Design review of a nanobody against a Morganellaceae SGNH hydrolase-type esterase

The target is an SGNH hydrolase-type esterase domain-containing protein from Morganellaceae, possibly a single domain of it. The site spans strands, helices and loops and mixes aromatic, aliphatic and polar side chains. All structures and binding outcomes here are computed predictions, not experimental measurements.

Target sequence: MLDWQRYAEQFSFEKYDTVYVILGTNDHVQISEKEKYTSKVRHFIQTIKARNQNVIWLLPPTLKDPTKNRLLDNTRHAIMTASQIEGITTVDTRTVLGETYKDAIDGTTVRTKDGIHITPNGALLTVTELLF

Starting nanobody (VHH): QVQLVESGGGLVQAGGSLRLSCAASGFTFSYYSMHWYRQAPGKEREWVAAIFSTGDRTHYADSVKGRFTISRDNAKNTVYLQMNSLKPEDTAVYYCNVLMVTDAGFLFSYWGQGTQVTVSS

In silico complex, binder last:
Amino acid sequence: MLDWQRYAEQFSFEKYDTVYVILGTNDHVQISEKEKYTSKVRHFIQTIKARNQNVIWLLPPTLKDPTKNRLLDNTRHAIMTASQIEGITTVDTRTVLGETYKDAIDGTTVRTKDGIHITPNGALLTVTELLF
Amino acid sequence: QVQLVESGGGLVQAGGSLRLSCAASGFTFSYYSMHWYRQAPGKEREWVAAIFSTGDRTHYADSVKGRFTISRDNAKNTVYLQMNSLKPEDTAVYYCNVLMVTDAGFLFSYWGQGTQVTVSS
């Protein structure tokens, strides 16, 4: 979480029309940690919104390793709660990328080799399909 | 500084054709996918077409499939929209868009100024 704040300081968010956030895919939030994680996500959203009000958070997709998916619902719920409080839109990437893990859709590789992250083409496909 | 400049719009009779261009600068054009959007008077902005960075994959809205073709020339930093069999409902301001991806978990969207297309019946 703190790494996100310091990393985000490197970008000039204000010069773009929309900022999409695809962070949190590797954050395994225990149920006891949800409130703390929610607060940190809220603070991060506030940091971005201070520079660009057009923020959309892409919720974590399903991961290749099923043992790593167990806690992602906690992560998704915390991000959704923080986003609702801070007035930004969330997008459920699973509606495009699948409820179950897929490394490609229609011949396009959408997941990185680590089975965790979304490729640039996967992010493009997700944003295109969900926003229109 | 990112810049997208659309051109090629104009007035055309129904059934006619136009080719739009979008000249890009201020980023490494060949790394990013490009989009066309349009906005008709009194309506919400509508996605029209997308082309992946290598040019090998394209996607179209159902309303334009078979009539519009998106293409790119990475040597000229330019994306095109060939519009054939134009209809009055294609009348809109057409916008070029880039979605830039960072390795840090952000995507950024940037829009051009737009070019007007008017299709008379």
């Amino acid at each position: 979480m703190l790494d996100w704040q310091r990393y985000a300081e490197q970008f000039s968010f204000e010069k773009y029309d929309t900022v999409y956030v695809i962070l949190g895919t590797n954050d395994h939030v225990q149920i006891s940690e949800k409130e703390k994680y929610t607060s940190k996500v809220r603070h991060f959203i506030q940091t971005i919104k201070a520079r660009n009000q057009n923020v959309i958070w892409l919720l974590p997709p399903t991961l290749k390793d099923p043992t790593k998916n167990r806690l992602l619902d906690n992560t998704r719920h915390a991000i959704m709660t923080a986003s609702q409080i801070e007035g930004i839109t969330t997008v459920d990437t699973r509606t495009v990328l699948g409820e179950t893990y897929k490394d490609a859709i229609d011949g396009t590789t959408v997941r990185t080799k680590d089975g965790i992250h979304i490729t640039p083409n996967g992010a493009l496909l997700t944003v295109t399909e969900l926003l229109f | 500084q990112v810049q997208l400049v659309e051109s090629g719009g104009g007035l055309v009779q129904a059934g006619g054709s136009l080719r739009l261009s979008c000249a890009a600068s201020g980023f490494t054009f060949s790394y990013y996918s490009m989009h066309w959007y349009r906005q008709a008077p009194g309506k919400e902005r509508e996605w029209v077409a997308a082309i992946f960075s290598t040019g090998d994959r394209t996607h179209y809205a159902d309303s334009v499939k078979g009539r519009f073709t998106i293409s790119r020339d990475n040597a000229k930093n330019t994306v095109y929209l060939q519009m054939n069999s134009l209809k009055p409902e294609d009348t809109a301001v057409y916008y070029c868009n880039v979605l830039m991806v960072t390795d840090a978990g952000f995507l950024f969207s940037y829009w051009g100024q737009g070019t007007q297309v008017t299709v008379s019946s």

Residues are numbered sequentially along each chain, not by an antibody scheme. Each design is compared with the template, the best design so far, which at first is the starting nanobody. In that model, CDR3 pairs its backbone with the target between Asp17 and Ile22, while CDR1, CDR2 and framework residues meet the helix around target Leu124.

Design 1, L107I + F108K, is strongly disfavored by the calculation. In the template, binder Leu107 lies against target Tyr20, Ile22 and Ala123, and binder Phe108 sits among target Phe11, Phe13, Tyr16 and Val19. The variant cannot be placed reliably. Burying a lysine in such hydrophobic surroundings is a likely cost, though the isoleucine may contribute.

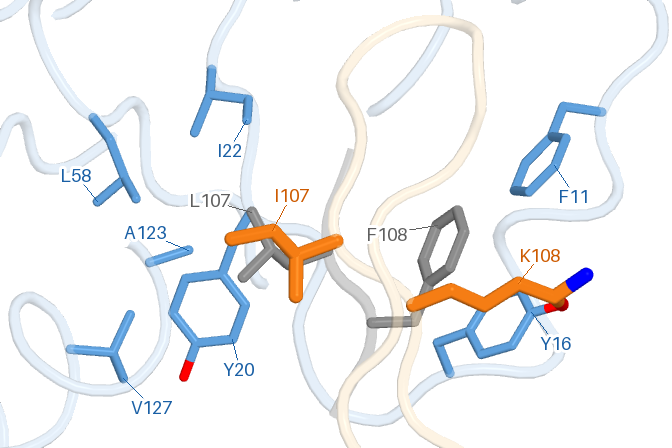
L107I + F108K near target Phe11, Tyr16, Tyr20 and Ile22, with old side chains gray, new ones orange and target residues blue. Here and below, any dashes link polar atoms that lie close in one sampled model; only those that persist from model to model count as bonds in the text.

Design 2, F52R + F106K, is also heavily disfavored. Binder Phe52 in CDR2 ordinarily touches target Thr108, Asn121 and Leu124, while Phe106 in CDR3 fills a pocket that includes target Tyr7, Phe11, Phe13, Val21 and Phe44. With both rings exchanged for positive charges, no dependable binding mode emerges. That pocket looks especially ill suited to lysine.

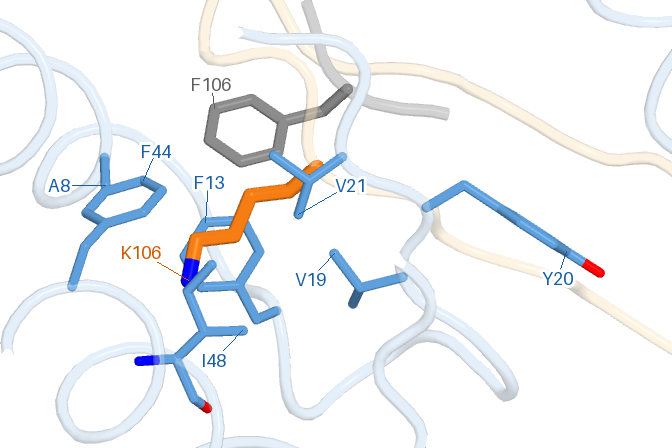
F106K laid onto the template's pose, among target Phe13, Val19, Val21 and Phe44.

For design 3, F52V + S109V, the calculation shows no preference, and the template stays. Binder Val52 gives up the ring's contacts. In CDR3, Val109 keeps the backbone hydrogen bonds to target Asp17 and Thr18 and leans on Tyr20 instead of Thr18. New contacts from binder Val2 to target Lys15 and binder Tyr110 to target Asp17 may offset the losses.

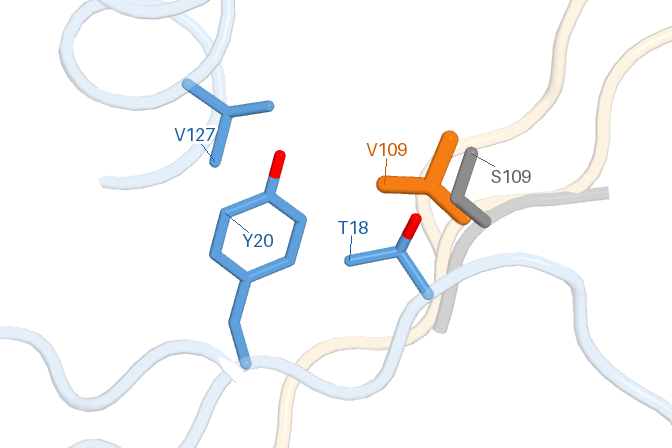
S109V beside target Thr18, Tyr20 and Val127.

Design 4 makes the single replacement F106V and is disfavored. The complex is too uncertain for new contacts to be read. Valine is hydrophobic but much shorter than phenylalanine, so the target pocket around Phe13, Val21 and Phe44 appears to need bulk as well as nonpolar character.

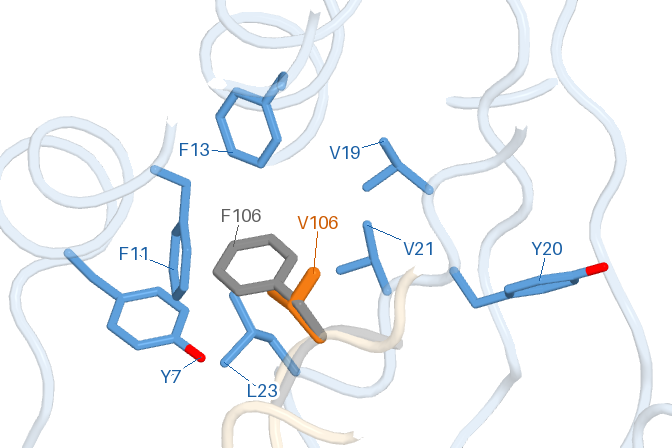
F106V among target Tyr7, Phe11, Phe13 and Val21.

Design 5, M100L + D103G, is favored by the calculation and becomes the template. Binder Leu100 only grazes target Tyr16, where methionine rested more fully. Binder Asp103 had no lasting contact, and its glycine successor brushes target Tyr7 and Phe11 as neighboring binder Ala104 gains a backbone hydrogen bond to target Tyr7. Glycine may help CDR3 turn here, but neither replacement is tested alone.

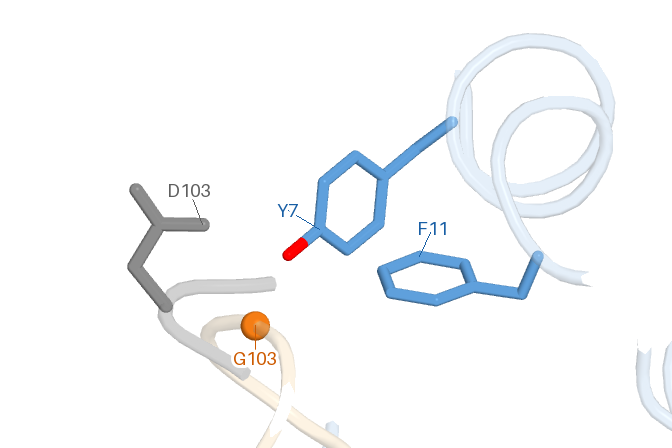
D103G near target Tyr7 and Phe11.

Design 6, T102A + G105A, is favored and carried forward. Binder Ala102 settles against target Phe11, which threonine only skimmed. Binder Ala105 retains the backbone hydrogen bond to target Ile22 and adds contact with Tyr7 and Leu23. Together, the methyl groups plausibly give CDR3 a closer fit to this nonpolar patch.

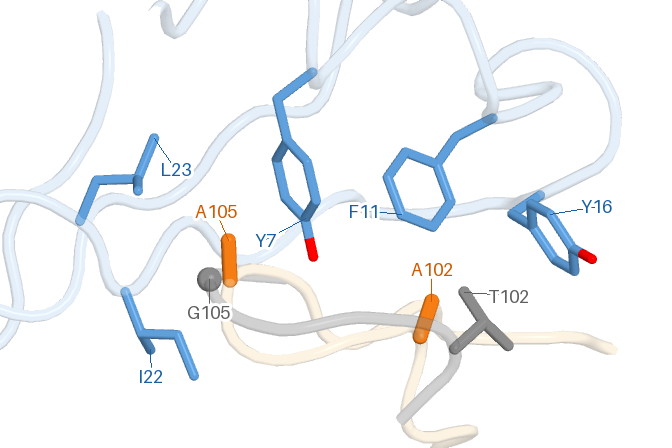
T102A + G105A with target Tyr7, Phe11, Ile22 and Leu23.

Design 7, Y31I, comes out level with the template and is not kept. The CDR1 tyrosine has only a glancing contact with target Asn121 and isoleucine makes no consistent one, so little seems to be at stake.

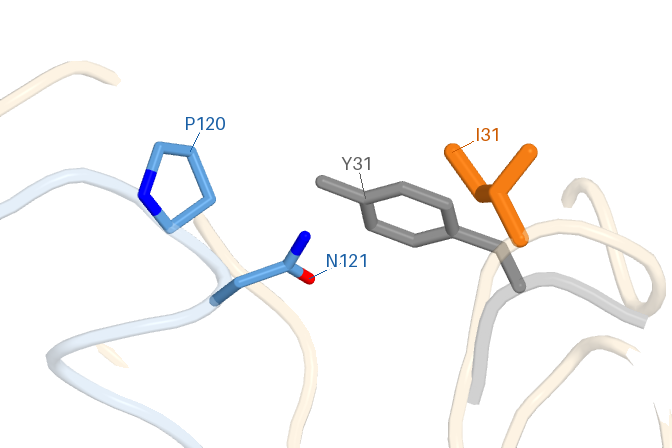
Y31I near target Pro120 and Asn121.

With F106V + F108N, design 8 is sharply disfavored. Both CDR3 rings leave the target's hydrophobic cluster around Phe11, Phe13 and Val19, and no trustworthy placement remains. F106V was already costly alone, and a polar asparagine at binder position 108 probably adds to the penalty.

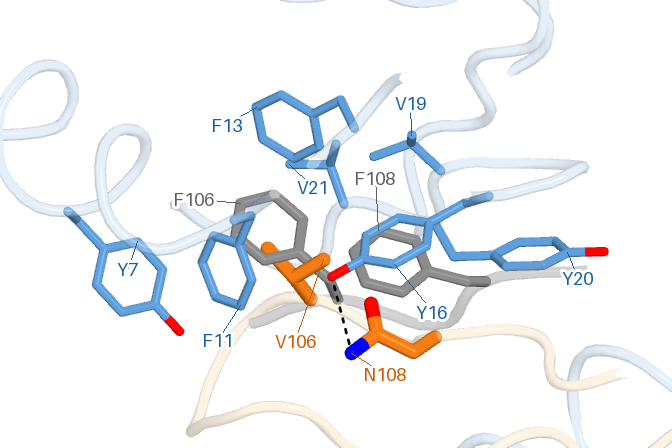
F106V + F108N among target Phe11, Phe13, Tyr16 and Val19.

Design 9 combines H59L + A105I + F108Y + S109R and is disfavored by a wide margin. The nanobody shifts on the target. Binder Tyr108 retains only target Tyr16, and binder Arg109 trades the backbone pairing with target Asp17 and Thr18 for a hydrogen bond to Tyr20. CDR2 position 59 loses target Phe132, while binder Ile105 keeps alanine's contacts. The losses at 108 and 109 are plausible causes, though neither is isolated.

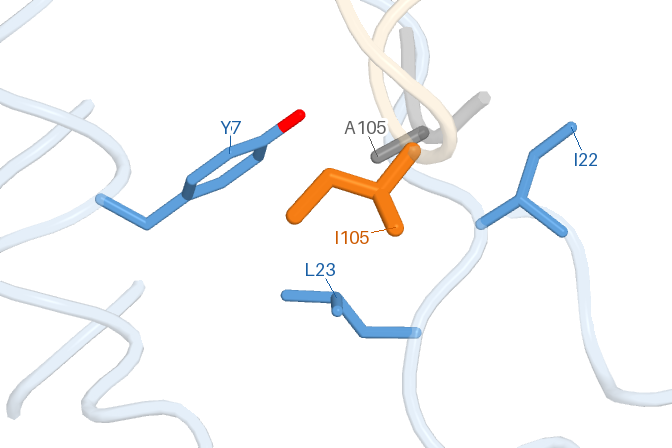
A105I beside target Tyr7, Ile22 and Leu23.

Design 10 carries L100F, and the calculation disfavors it. The new ring meets target Tyr16 more fully than leucine does, but binder Ala50 and His59 lose target Phe132, and binder Phe52 loses target Leu125. Other contacts form with target Thr108 and Thr128, so the contacts offer no clear explanation.

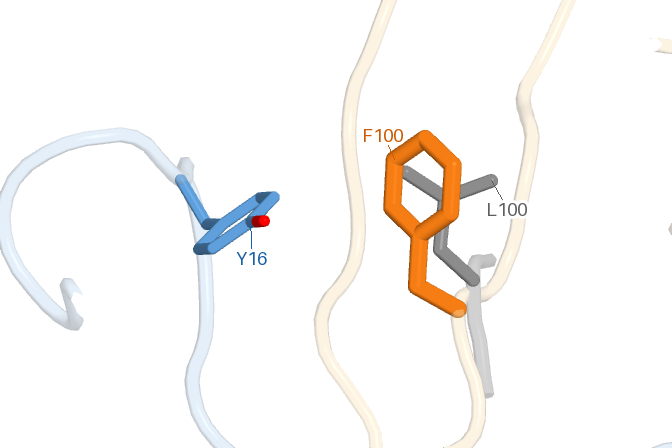
L100F next to target Tyr16.

Design 11, S33V, is favored and becomes the template. In CDR1, the serine has no persistent contact by this stage, and valine only just reaches target Thr128. Nearby, binder Tyr37 gains target Leu131, and binder Phe52 gains target Thr128 and Phe132. The benefit may be indirect, with valine helping its neighbors sit against the helix.

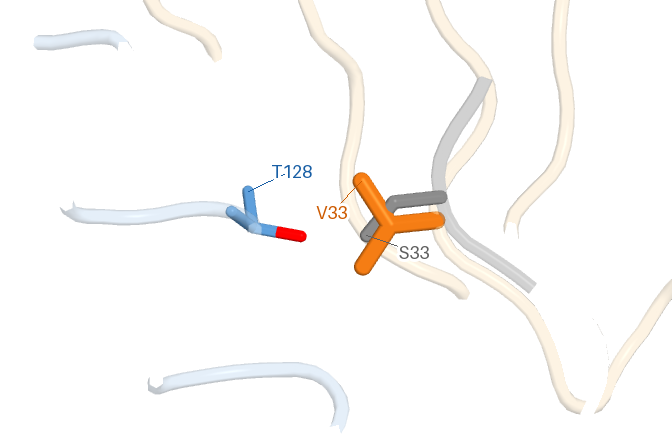
S33V next to target Thr128.

Design 12, V101N + Y110D, is strongly disfavored. Binder Val101 spans target Pro120 and Leu124, whereas asparagine keeps only Pro120. Binder Asp110 still touches target Tyr16 but brings a negative charge near target Asp17. Lost hydrophobic contact, charge repulsion or both could be responsible.

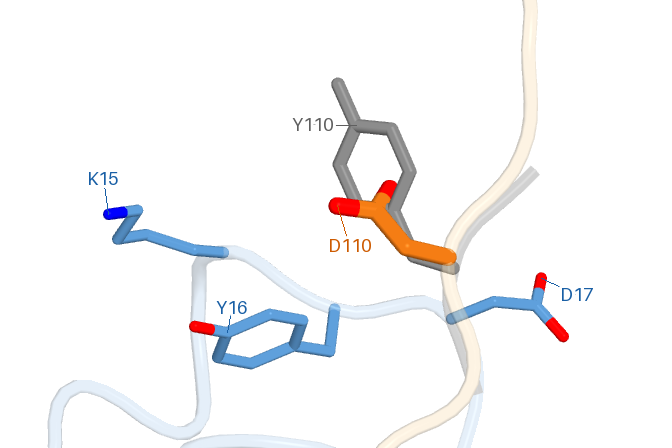
Y110D beside target Lys15, Tyr16 and Asp17.

Design 13 brings A105N + F108L, which the calculation favors, and both replacements enter the template. Binder Asn105 preserves alanine's contacts and adds hydrogen bonds to target Tyr7 and the backbone of target Ile22. Binder Leu108 lets go of target Phe11 but holds Phe13, Tyr16 and Val19. Position 108 can evidently do without a ring, although the gain cannot be assigned to either replacement.

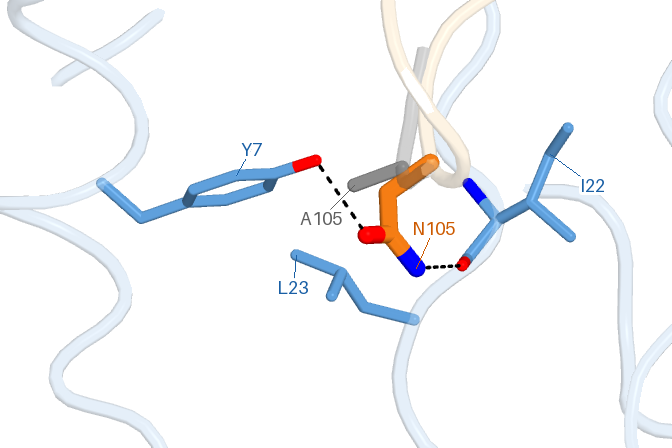
A105N with target Tyr7, Ile22 and Leu23.

Design 14, Y32W + L100M, is neither favored nor disfavored, leaving the template in place. Tryptophan in CDR1 meets target Leu124 as tyrosine does, and binder Met100 makes fuller contact with target Tyr16. Gains along the target helix come with losses at target Phe132 and Thr18, and the two may cancel.

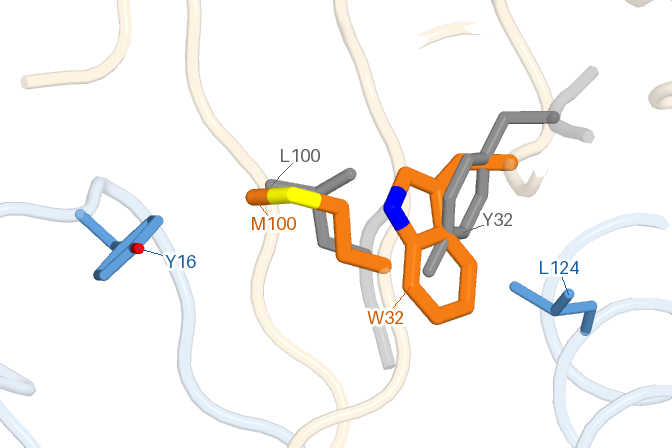
Y32W + L100M with target Leu124 and Tyr16.

Design 15, V101L + N105G, is heavily disfavored by the calculation. Binder Leu101 keeps target Pro120 but loses Leu124, just as asparagine did, which suggests that valine's shape matters. Binder Gly105 retains only the backbone pairing with target Ile22, giving up the side-chain hydrogen bonds and the contact with target Tyr7 and Leu23. Either loss could contribute.

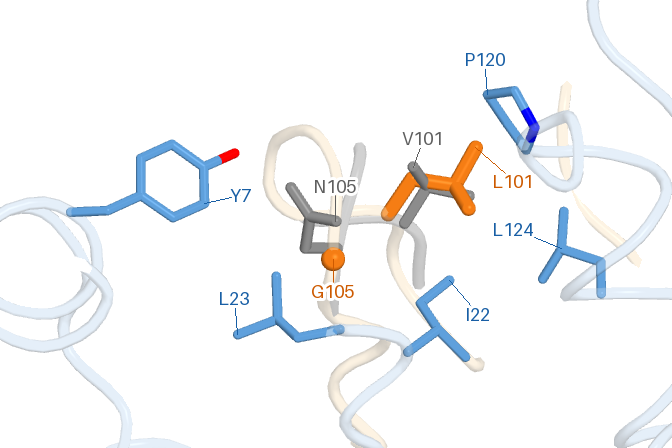
V101L + N105G with target Tyr7, Ile22, Leu23, Pro120 and Leu124.

Design 16, F29S + R57K + A104G + N105A, is favored and taken as the template. Binder position 29 has no regular target contact before or after. In CDR2, arginine's salt bridge to target Glu129 gives way to a lysine hydrogen bond with the backbone of target Asp106. Binder Gly104 makes a backbone hydrogen bond to target Tyr7, which alanine was only brushing, and binder Ala105 stays against target Tyr7 and Leu23. Binder Tyr31 also gains target Pro120 and Asn121. No one replacement can be credited, but asparagine's extra hydrogen bonds appear dispensable in this combination.

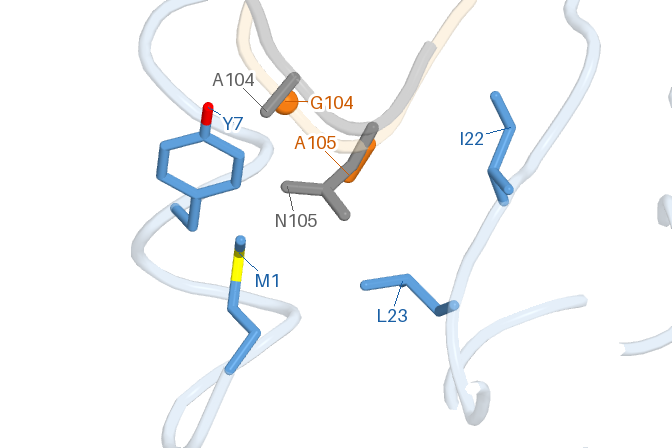
A104G + N105A near target Tyr7, Ile22 and Leu23.

Design 17, G104L, leaves the calculation indifferent, so glycine stays. The hydrogen bond to target Tyr7 comes from the binder backbone and survives, while leucine adds no contact. The side chain here seems to matter little.

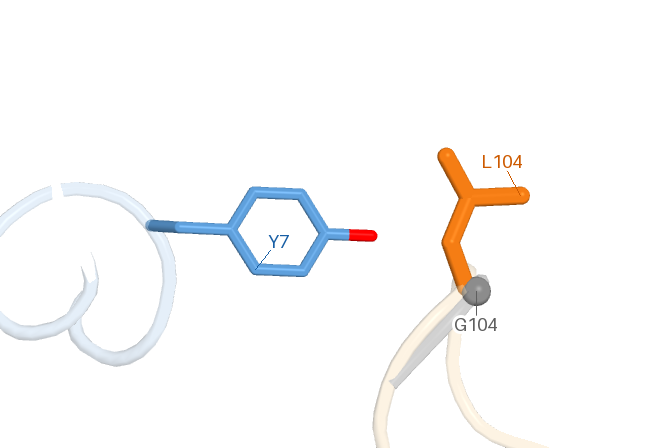
G104L next to target Tyr7.

Design 18, A102V + L108D + S109N + Y110G, is strongly disfavored. Binder Val102 still meets target Phe11, but binder Asp108 loses target Phe13 and Val19. Binder Asn109 replaces the backbone pairing with target Thr18 by a side-chain hydrogen bond, and binder Gly110 loses target Tyr16. Charge at position 108 is a likely contributor, in line with the other polar residues tried there.

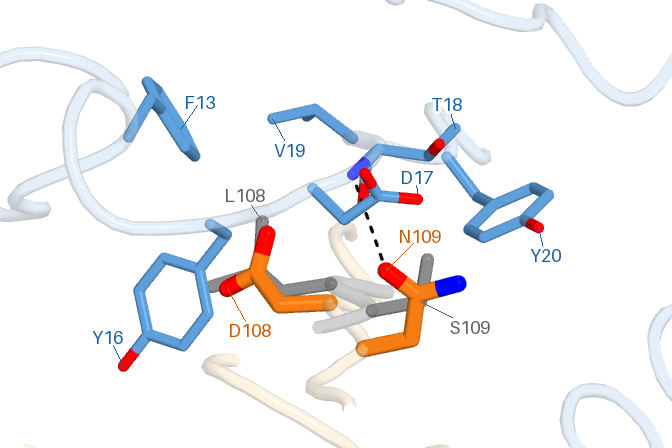
L108D + S109N with target Phe13, Tyr16, Asp17, Thr18 and Val19.

Design 16 is the best overall, strongly favored over the start and with a confidently predicted interface. Its net changes are F29S + S33V + R57K + M100L + T102A + D103G + A104G + G105A + F108L.

Final nanobody: QVQLVESGGGLVQAGGSLRLSCAASGFTSSYYVMHWYRQAPGKEREWVAAIFSTGDKTHYADSVKGRFTISRDNAKNTVYLQMNSLKPEDTAVYYCNVLLVAGGAFLLSYWGQGTQVTVSS

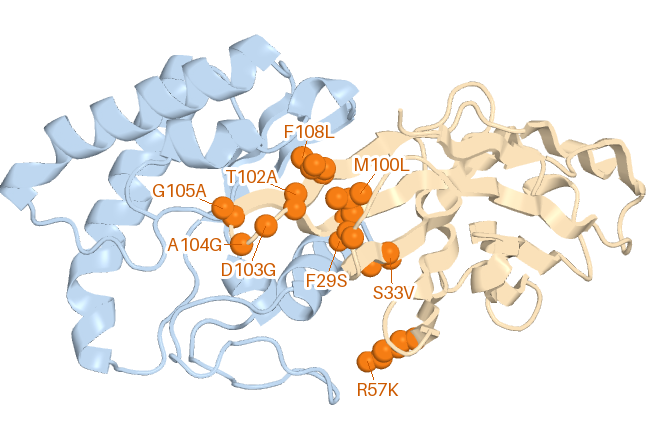
The final complex, with the target pale blue, the binder pale orange and side chains that differ from the start as orange spheres.

The predictions favor a CDR3 that pairs its backbone with the target through binder positions 105, 107 and 109 and sets hydrophobic side chains alongside. On the binder, that means phenylalanine at 106, leucine or phenylalanine at 108, and leucines retained at 99 and 107. Small residues suit the turn from 102 to 104, although 104 tolerates leucine, and alanine or asparagine at 105 covers target Tyr7 and Leu23. Against the target helix around Leu124, the favored designs keep binder Val101 and benefit from Val33. The replacements to avoid on direct computed evidence are F106V and L100F. Designs with several replacements also argue against charge at binder position 106, polar or charged groups at 108, and changes that separate position 101 from target Leu124 or disturb the backbone pairing at 109.